Edits to an antibody Fv modelled against an acyl-CoA thioester hydrolase

The target is an acyl-CoA thioester hydrolase from Actinomycetes.

Target sequence: MTTVYEFTPRYLEVDMQGVMFNGWYLTYVDEAMTHFIDTRGVPYSRWQELGVDVQLAHADLDWKAGIGFGDRVQVPVRTTRIGTKSFTLEFEFRRGEDVACAVSVVYVVVSADGSGSTAIPPEIAAAIG

Starting Fv, with VH and VL each numbered sequentially: VH: QVQLVQSGAEVKKPGASVKVSCKAFGYTFTEYYMHWVRQAPGQGLEWVGWILPEYDMTNYAQKFQGRVTMTRDTSISTAYMELSRLRSDDTAVYYCARDSGKEGTFGIWGQGTMVTVSS VL: DIQMTQSPSSVSASVGDRVTIACRASESILNDLNWYQQRPGKAPQLLIYAASNLASGVPSRFSGSGSGTDFTLTINSLQPEDFATYYCQQDLISPVTFGGGTKLEIK

Modelled complex:
Amino acid sequence: MTTVYEFTPRYLEVDMQGVMFNGWYLTYVDEAMTHFIDTRGVPYSRWQELGVDVQLAHADLDWKAGIGFGDRVQVPVRTTRIGTKSFTLEFEFRRGEDVACAVSVVYVVVSADGSGSTAIPPEIAAAIG
Amino acid sequence: QVQLVQSGAEVKKPGASVKVSCKAFGYTFTEYYMHWVRQAPGQGLEWVGWILPEYDMTNYAQKFQGRVTMTRDTSISTAYMELSRLRSDDTAVYYCARDSGKEGTFGIWGQGTMVTVSS
Amino acid sequence: DIQMTQSPSSVSASVGDRVTIACRASESILNDLNWYQQRPGKAPQLLIYAASNLASGVPSRFSGSGSGTDFTLTINSLQPEDFATYYCQQDLISPVTFGGGTKLEIK
């Protein structure tokens, strides 16, 4: 299922070349992920209640075009892989129909008590799958 | 007292289907992942997939996609794995295994169900 | 998919010996590596989870170590009941994958 996050780059996020600096992409990925779990009814506070947290294990970014100041960016987010302890989200930074950056992130569910990776709580697995 | 009890051995011809059951005892069936793992005679372990019984949500290994169906009946705490269009290389012992939840590991296994596919 | 490679495929040893079994993942699985023991005709049993933690009821002569891609199971002072097949398994990234197994036989 696809959830869409939207943003417009702020003045400070655009570099001397007139495009959003590559570091801000991961910041917006985190915002889009937060929006995704919120929209699916399992906000971060619910993860805490269930005794789990989430960590990034791997991220793959493919920059295809620049994003400039004033651009209206849509970021569809979808789950492409769901396992017992990890899941993969794909993010597309879009300007209209043009994909400016394609991002794939592997998330690992961890126990809040610091004991390591753990199974995705069934409620969360159902919400994000 | 937690245990998984599987249905008896099956002998099938190529092209047929088989449905193996796995009944859970001593825990809340709907709160845990149920995995299926198979082992051909003299061979290693091969993961088939999992079902999440509360939500009827499944995840299959690519090799079995299109031939395997995992289901459950929550009223009798039983998971099922059905494999269709059987081939001789589907001959194996099929295990169900509960994910332990906290550790995310296969701590409880059924006794196994031998499925023999003879041509 | 993550390939799990076990070595050796078999080992002959005597009661009282120390045995080491290796498992290598084709890419990092952090510490999310489990070890199982399977006696002939029986279902597998969990020995070690998260690379180094002993499962409940497992004797202290078993130990695990490693992280990333390289992992080791060590059995100190083998007992008669330890002659079995051992499998490593990763469950971090779907699909779940197992090593090919190591058969431990009486010399």
């Amino acid at each position: 299922m696809t959830t869409v996050y939207e943003f417009t780059p702020r003045y400070l996020e655009v570099d001397m070349q007139g495009v959003m600096f590559n570091g801000w992409y991961l910041t917006y990925v985190d915002e889009a992920m937060t929006h995704f779990i919120d929209t699916r009814g399992v906000p971060y506070s619910r993860w805490q209640e269930l005794g789990v947290d989430v960590q990034l294990a791997h991220a793959d970014l493919d920059w295809k075009a620049g994003i400039g100041f004033g651009d209206r960016v849509q970021v569809p987010v979808r789950t492409t892989r769901i396992g017992t302890k990890s899941f993969t989200l794909e993010f597309e930074f879009r300007r209209g129909e043009d994909v400016a950056c394609a991002v794939s992130v592997v998330y690992v569910v961890v126990s809040a008590d610091g004991s390591g990776s753990t199974a995705i709580p069934p409620e969360i697995a159902a919400a994000i799958g | 007292q937690v245990q998984l009890v599987q249905s008896g051995a099956e002998v099938k011809k190529p092209g047929a289907s088989v449905k193996v059951s796995c009944k859970a005892f001593g825990y809340t069936f709907t709160e845990y992942y149920m995995h299926w793992v198979r082992q051909a005679p003299g061979q290693g372990l091969e993961w088939v997939g999992w079902i999440l019984p509360e939500y009827d949500m499944t995840n299959y290994a690519q090799k079995f996609q299109g031939r395997v169906t995992m289901t459950r009946d929550t009223s009798i705490s039983t998971a099922y794995m059905e494999l269709s269009r059987l081939r001789s290389d589907d001959t194996a012992v099929y295990y169900c295994a509960r994910d332990s939840g906290k550790e995310g590991t296969f701590g409880i296994w059924g006794q196994g169900t031998m499925v023999t596919v003879s041509s | 998919d993550i390939q799990m490679t076990q070595s050796p495929s078999s080992v002959s040893a005597s009661v009282g010996d120390r045995v080491t079994i290796a498992c290598r993942a084709s890419e990092s699985i952090l510490n999310d590596l489990n070890w199982y023991q399977q006696r002939p005709g029986k279902a597998p049993q969990l020995l070690i989870y998260a690379a180094s933690n002993l499962a409940s009821g497992v004797p202290s002569r078993f130990s695990g170590s490693g992280s990333g891609t390289d992992f080791t199971l060590t059995i100190n002072s083998l007992q008669p009941e330890d002659f079995a097949t051992y499998y490593c398994q990763q469950d971090l990234i779907s699909p779940v994958t197992f090593g090919g197994g190591t058969k431990l036989e009486i010399k």

All structures and outcomes here come from computational predictions assessed at the binding interface, not from measurements.

Variant 1, VH G104A + VL L30R + VL S94D, ranks higher than the starting design and becomes the parent. The added methyl of VH Ala104 rests against target Lys85 and Ala119, and VL Arg30 hydrogen-bonds to target Gln55, where leucine made no lasting contact. VL Asp94 trades serine's backbone hydrogen bond to target Arg81 for packing on Gly83. Any of these edits could account for the gain.

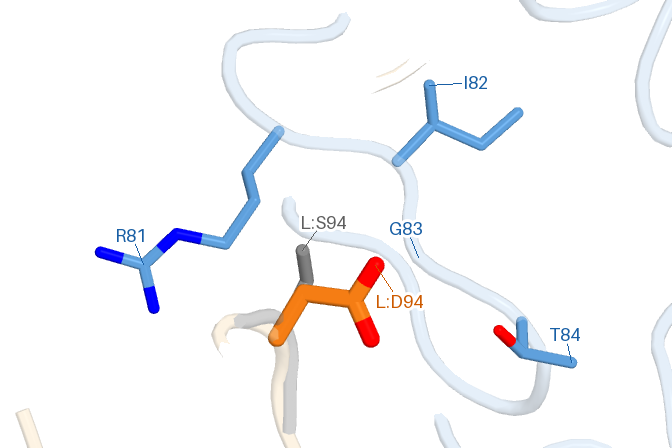
VL S94D near target Arg81, Ile82, Gly83 and Thr84, with the old side chain gray, the new one orange and target residues blue. Throughout, dashed lines are the polar contacts of just the one model drawn; the text counts only contacts that most of the models share.

Variant 2, VH L52D + VL R30S, ranks far lower than the parent and is discarded. It cannot be placed reliably on the target, so its contacts are unknown. In the parent, VH Leu52 lies against target Pro122, a nonpolar ring that probably suits a carboxylate poorly, and serine may be too short to replace VL Arg30 at target Gln55.

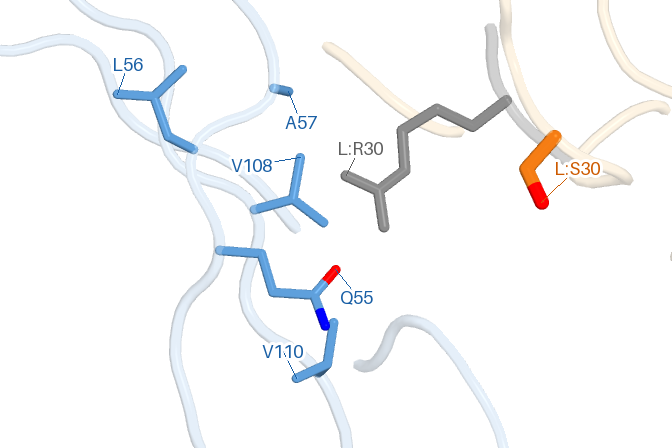
VL R30S near target Gln55, Ala57, Val108 and Val110.

Variant 3, VH L52Y + VH Y55T + VL D32K, is predicted to weaken binding greatly, and the parent stays. No dependable complex emerges. Threonine would cover less of target Pro122, Glu123 and Ala126 than VH Tyr55 does, and tyrosine may crowd VH position 52. Replacing VL Asp32 with lysine would turn a salt bridge with target Lys85 into a meeting of like charges.

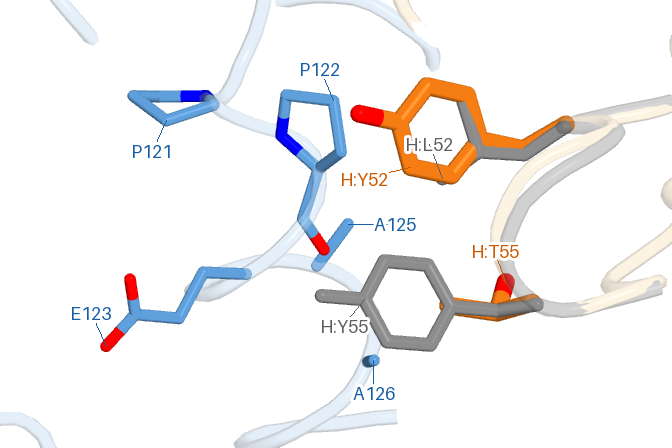
VH Y55T and VH L52Y, laid onto the parent's pose, near target Pro122, Glu123 and Ala126.

Variant 4, VH G101P + VH E103N + VH A104G + VL D94S, ranks about level with the parent and is not adopted. Backbone hydrogen bonds form from VH Pro101 to target Thr118 and Ala119, from VH Asn103 to target Lys85, and from VL Ser94 to target Arg81. The packing supplied by VH Ala104 and VL Asp94 is lost, so gains and losses may cancel.

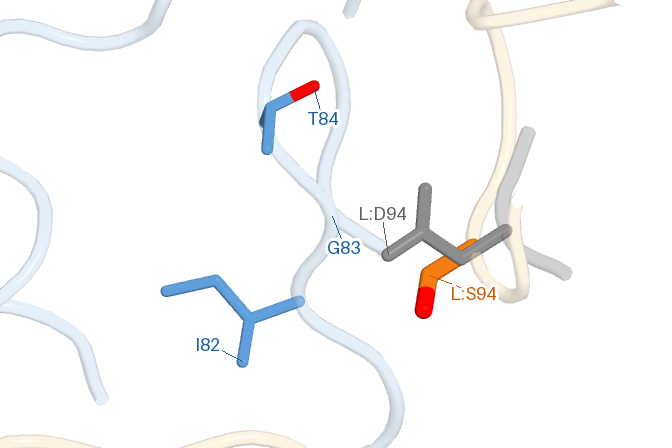
VL D94S near target Ile82, Gly83 and Thr84.

Variant 5, VH W50R + VH Y55T + VL D32I + VL D94L, ranks much lower and is dropped. Its position on the target is uncertain. The edits remove the rings of VH Trp50, which covers target Gly83, and VH Tyr55, which covers the target helix starting at Pro122. Both VL aspartates also become nonpolar, so lost packing and the lost salt bridge from VL Asp32 to target Lys85 are plausible causes.

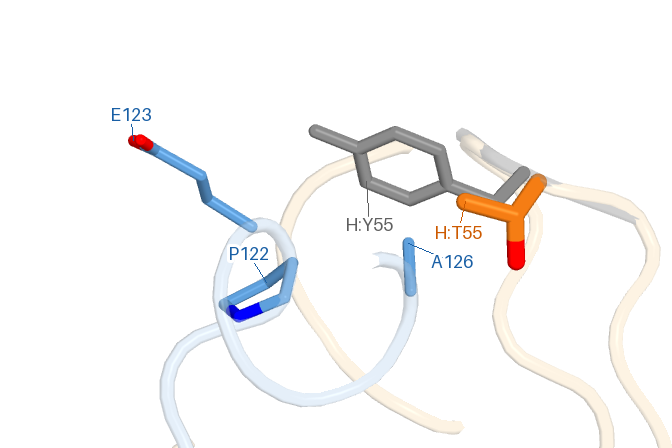
VH Y55T, laid onto the parent's pose, near target Pro122, Glu123 and Ala126.

Variant 6, VH Y33H + VL D32K + VL D91N, is predicted to diminish binding sharply and is set aside. Without a trustworthy model, only the parent offers clues. There, VL Asp32 and Asp91 both pair with target Lys85, and the edits remove both negative charges. Histidine is also probably too short to copy the hydrogen bond from VH Tyr33 to the backbone of target Ile120.

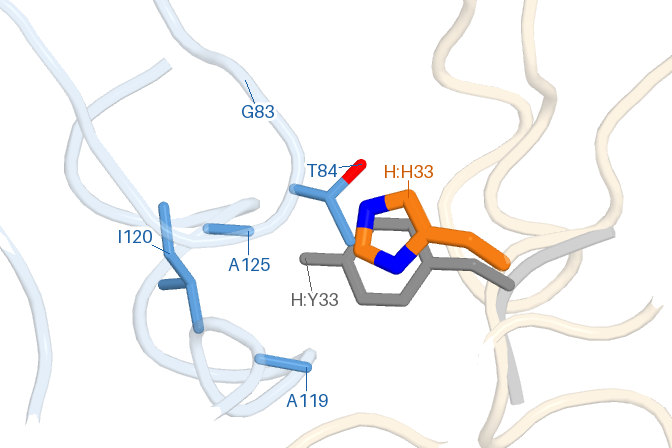
VH Y33H, laid onto the parent's pose, near target Thr84, Ala119 and Ile120.

Variant 7, VH Y33F + VH L52F + VH A104S + VL D32H, ranks far lower, leaving the parent in place. No binding arrangement is predicted with confidence. Phenylalanine lacks the hydroxyl that VH Tyr33 offers target Ile120, and histidine lacks the negative charge that VL Asp32 offers target Lys85. Extra bulk at VH 52 and polarity at VH 104 may also contribute.

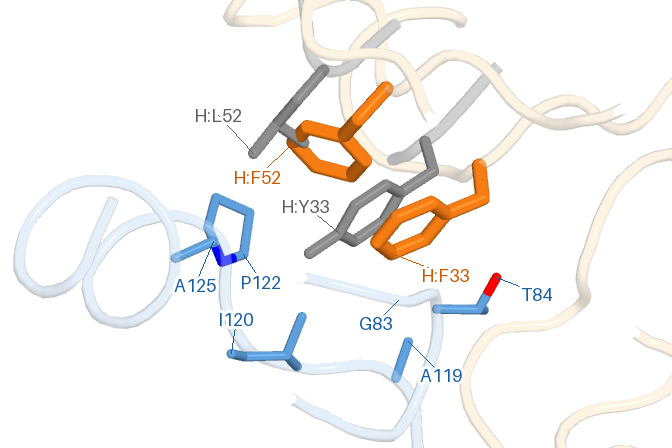
VH Y33F and VH L52F near target Thr84, Ile120 and Pro122.

Variant 8, VH Y33I + VH E54D + VH K102V, is predicted to weaken binding severely and is not kept. The complex is too uncertain to read. Isoleucine cannot supply the side-chain hydrogen bond of VH Tyr33, nor valine the salt bridge from VH Lys102 to target Asp113. VH Glu54 only grazes target Pro122, making its shortening a less likely cause.

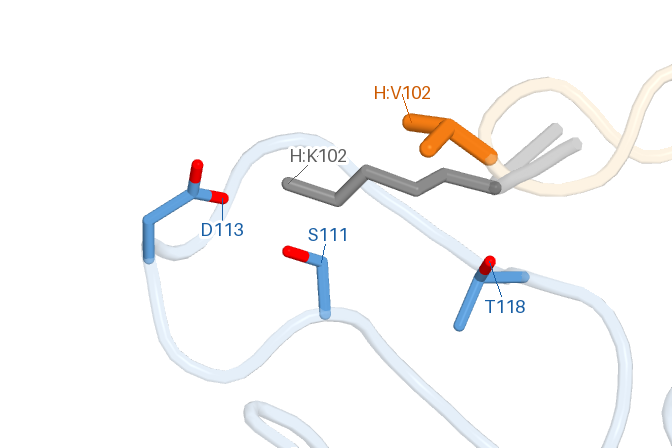
VH K102V near target Ser111, Asp113 and Thr118.

Variant 9, VH Y33Q + VL D94L, ranks much lower and is discarded. VH Gln33 packs against target Thr84 and hydrogen-bonds to its backbone, but gives up tyrosine's contacts with Ala119 and Ile120. VL Leu94 settles on target Ile82 and Gly83, while VH Met57 and Trp50 lose their packing on those residues. The new contacts seem a poor exchange for the old.

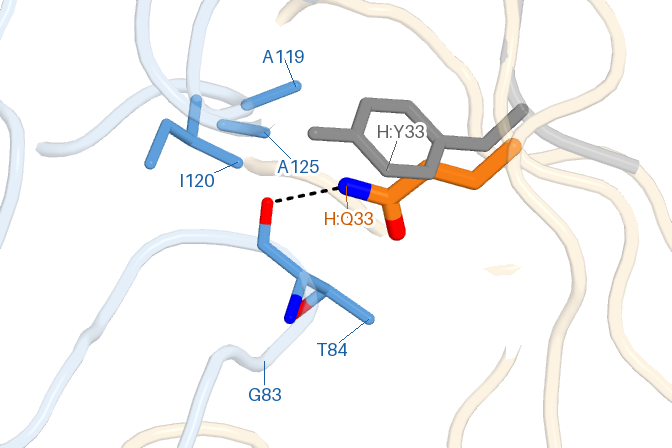
VH Y33Q near target Thr84, Ala119 and Ile120.

Variant 10, VH L52I + VL I93F, is predicted to strengthen binding and becomes the parent. VH Ile52 preserves the nonpolar contact with target Pro122, which VH Tyr33 now also reaches. VL Phe93 lies against target Ser86, whereas isoleucine met Arg81 and Val106, and VL Asp94 gains hydrogen bonds to target Thr84. The benefit may come partly from neighbouring residues fitting more closely, and neither edit can be credited alone.

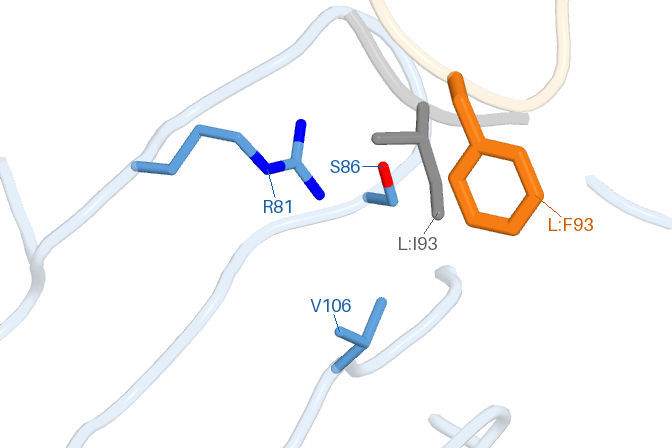
VL I93F near target Arg81, Ser86 and Val106.

Variant 11, VH K102N + VL D91W, ranks lower than this parent and is dropped. VH Asn102 loses lysine's salt bridge to target Asp113 and its backbone hydrogen bond to Thr118. VL Trp91 packs on and hydrogen-bonds to target Thr84, but forfeits the salt bridge to Lys85. The larger side chain apparently does not make up for the missing charge pairs.

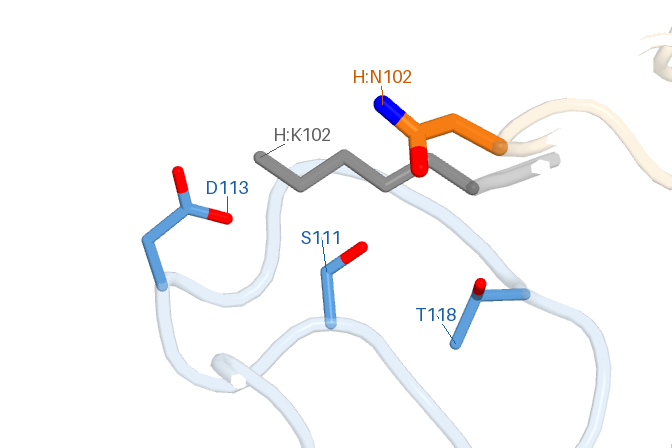
VH K102N near target Ser111, Asp113 and Thr118.

Variant 12, VH M57Q + VH E103N + VL L92V + VL V96D, is predicted to boost binding, and all four edits are carried forward. VH Gln57 gives up methionine's packing on target Ile82 but hydrogen-bonds to the backbone of Ala125 and Ala126, suggesting that an amide suits this end of the helix. VL Val92 retains leucine's contacts with target Ser86 and Val108, VH Asn103 loses a backbone hydrogen bond to target Lys85, and VL Asp96 remains peripheral. Nearby, VL Phe93 gains packing on target Ala57 and Val108, and VL Asp94 exchanges its contacts with target Thr84 for a salt bridge to Arg81. These indirect changes may share in the gain.

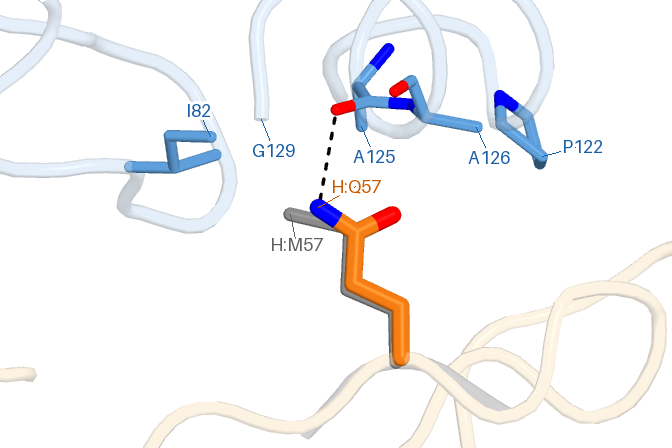
VH M57Q near target Ile82, Ala125 and Ala126.

Variant 13, VH Q57N + VH D99G + VH N103T + VL D94S, ranks far lower, so the parent stands. VH Asn57 touches target Ala126 but makes none of glutamine's hydrogen bonds, probably because it is one methylene shorter. VL Ser94 loses the salt bridge and backbone hydrogen bond to target Arg81. VH positions 99 and 103 make little contact before or after, while VH Tyr33 and Trp50 lose packing on target Thr84 and Gly83, respectively.

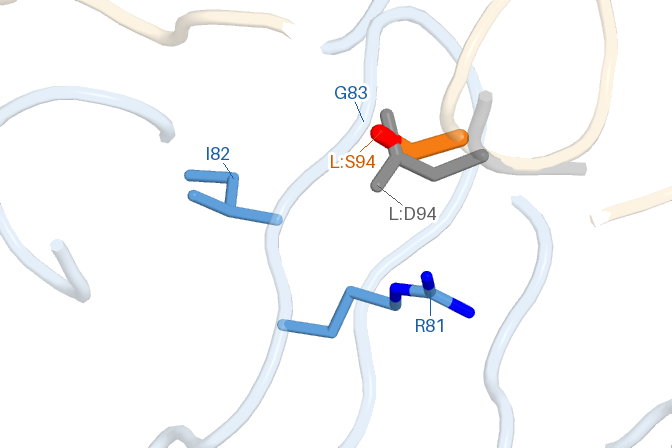
VL D94S near target Arg81, Ile82 and Gly83.

Variant 14, VH I52V + VH A104V + VL D91E, is predicted to diminish binding greatly and is not adopted. VH Val52 still meets target Pro122, and VH Val104 packs more widely than alanine, on target Thr84, Lys85, Thr118 and Ala119. However, VL Glu91 loses the salt bridge to target Lys85 despite keeping its charge, and VH Tyr33 no longer packs on target Thr84. The larger side chains may overcrowd this target loop.

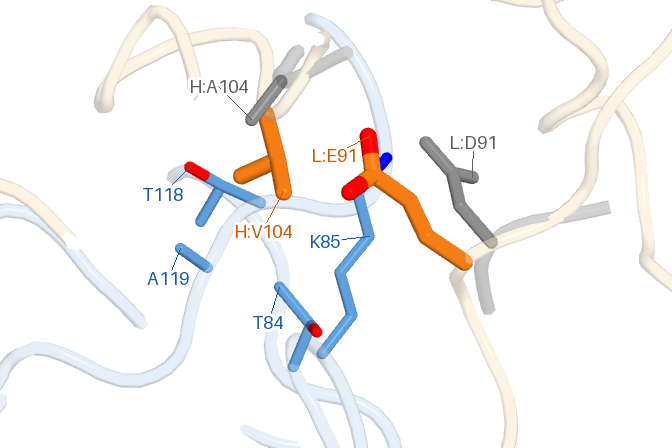
VH A104V and VL D91E near target Thr84, Lys85, Thr118 and Ala119.

Variant 15, VH Y33F + VH W50I, ranks much lower and is set aside. VH Phe33 keeps only its packing on target Pro122, losing Thr84, Ala119 and the hydrogen bond to Ile120. VH Ile50 merely brushes target Thr84, whereas tryptophan hydrogen-bonds to it and covers Ile82 and Gly83. VH Ile52 and Gln57 also lose contacts, which suggests that the two aromatic residues help seat their neighbours.

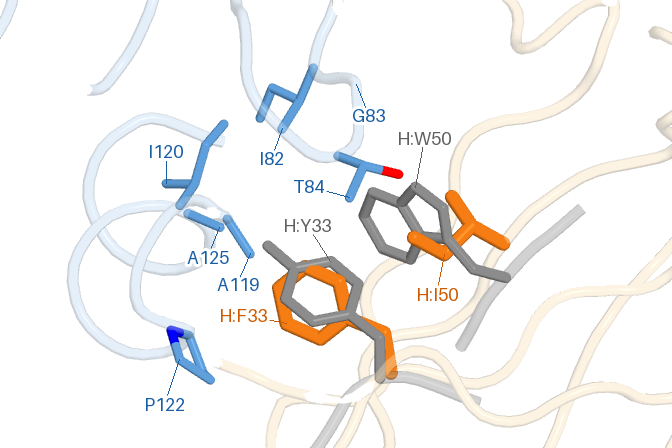
VH Y33F and VH W50I near target Ile82, Gly83, Thr84, Ile120 and Pro122.

Variant 16, VH N103T + VL D94S, is predicted to weaken binding and is not kept. VH Thr103 gains a backbone hydrogen bond to target Lys85. VL Ser94 keeps the backbone bond to target Arg81 but cannot form the salt bridge, and VH Tyr33 loses packing on target Thr84; either loss may explain the drop. Variant 13 contains both edits and falls further, implying an added cost from VH Q57N, VH D99G or both.

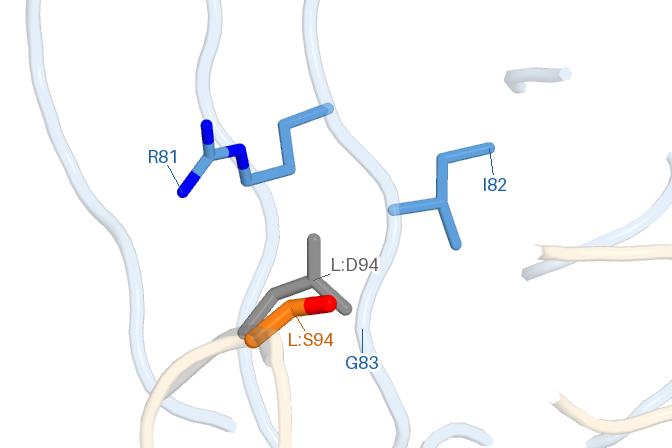
VL D94S beside target Arg81, Ile82 and Gly83.

The best design is variant 12, which ranks far higher than the start and has a confidently predicted interface. It carries VH L52I + M57Q + E103N + G104A and VL L30R + L92V + I93F + S94D + V96D.

Final sequence: VH: QVQLVQSGAEVKKPGASVKVSCKAFGYTFTEYYMHWVRQAPGQGLEWVGWIIPEYDQTNYAQKFQGRVTMTRDTSISTAYMELSRLRSDDTAVYYCARDSGKNATFGIWGQGTMVTVSS VL: DIQMTQSPSSVSASVGDRVTIACRASESIRNDLNWYQQRPGKAPQLLIYAASNLASGVPSRFSGSGSGTDFTLTINSLQPEDFATYYCQQDVFDPDTFGGGTKLEIK

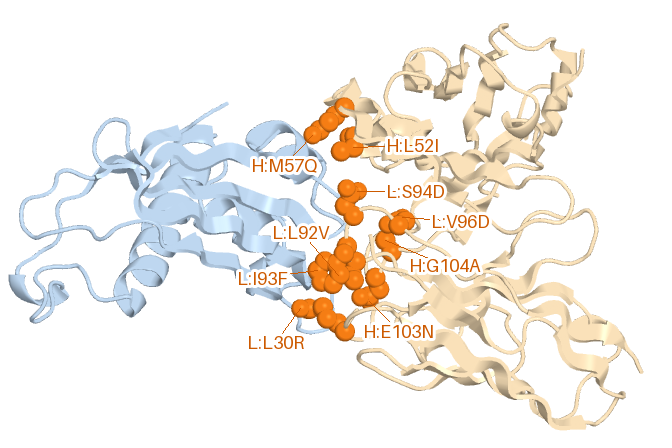
The whole final complex, with the target pale blue, the binder pale orange and side chains that differ from the start as orange spheres.

The predictions favor a binder that surrounds the target's Gly83 to Lys85 loop and reaches the helix beginning at Pro122. Since every variant combines edits, the preferences at single positions are inferences. In VH, they favor aromatic side chains that also hydrogen-bond: Tyr33 to the backbone of target Ile120, and Trp50 to target Thr84. The target helix is met by an aliphatic VH Ile52, the broad ring of VH Tyr55 and the long amide of VH Gln57. VH His35 and Asn59 contact target Thr84 and Ile82 but are never varied.

The favored charges complement the target's: VL Asp32 and Asp91 for target Lys85, VH Lys102 for target Asp113, and, in the final design, VL Asp94 for target Arg81. VL Arg30 provides a long hydrogen-bond donor for target Gln55, while nonpolar VL Val92 and Phe93 cover the strand surface around target Val108. The predictions argue against replacing VH Tyr33, Trp50 or Tyr55, breaking the charge pairs, putting a charge at VH 52, shortening VH Gln57, or adding bulk beyond VH Ala104 and VL Asp91, even when new contacts appear.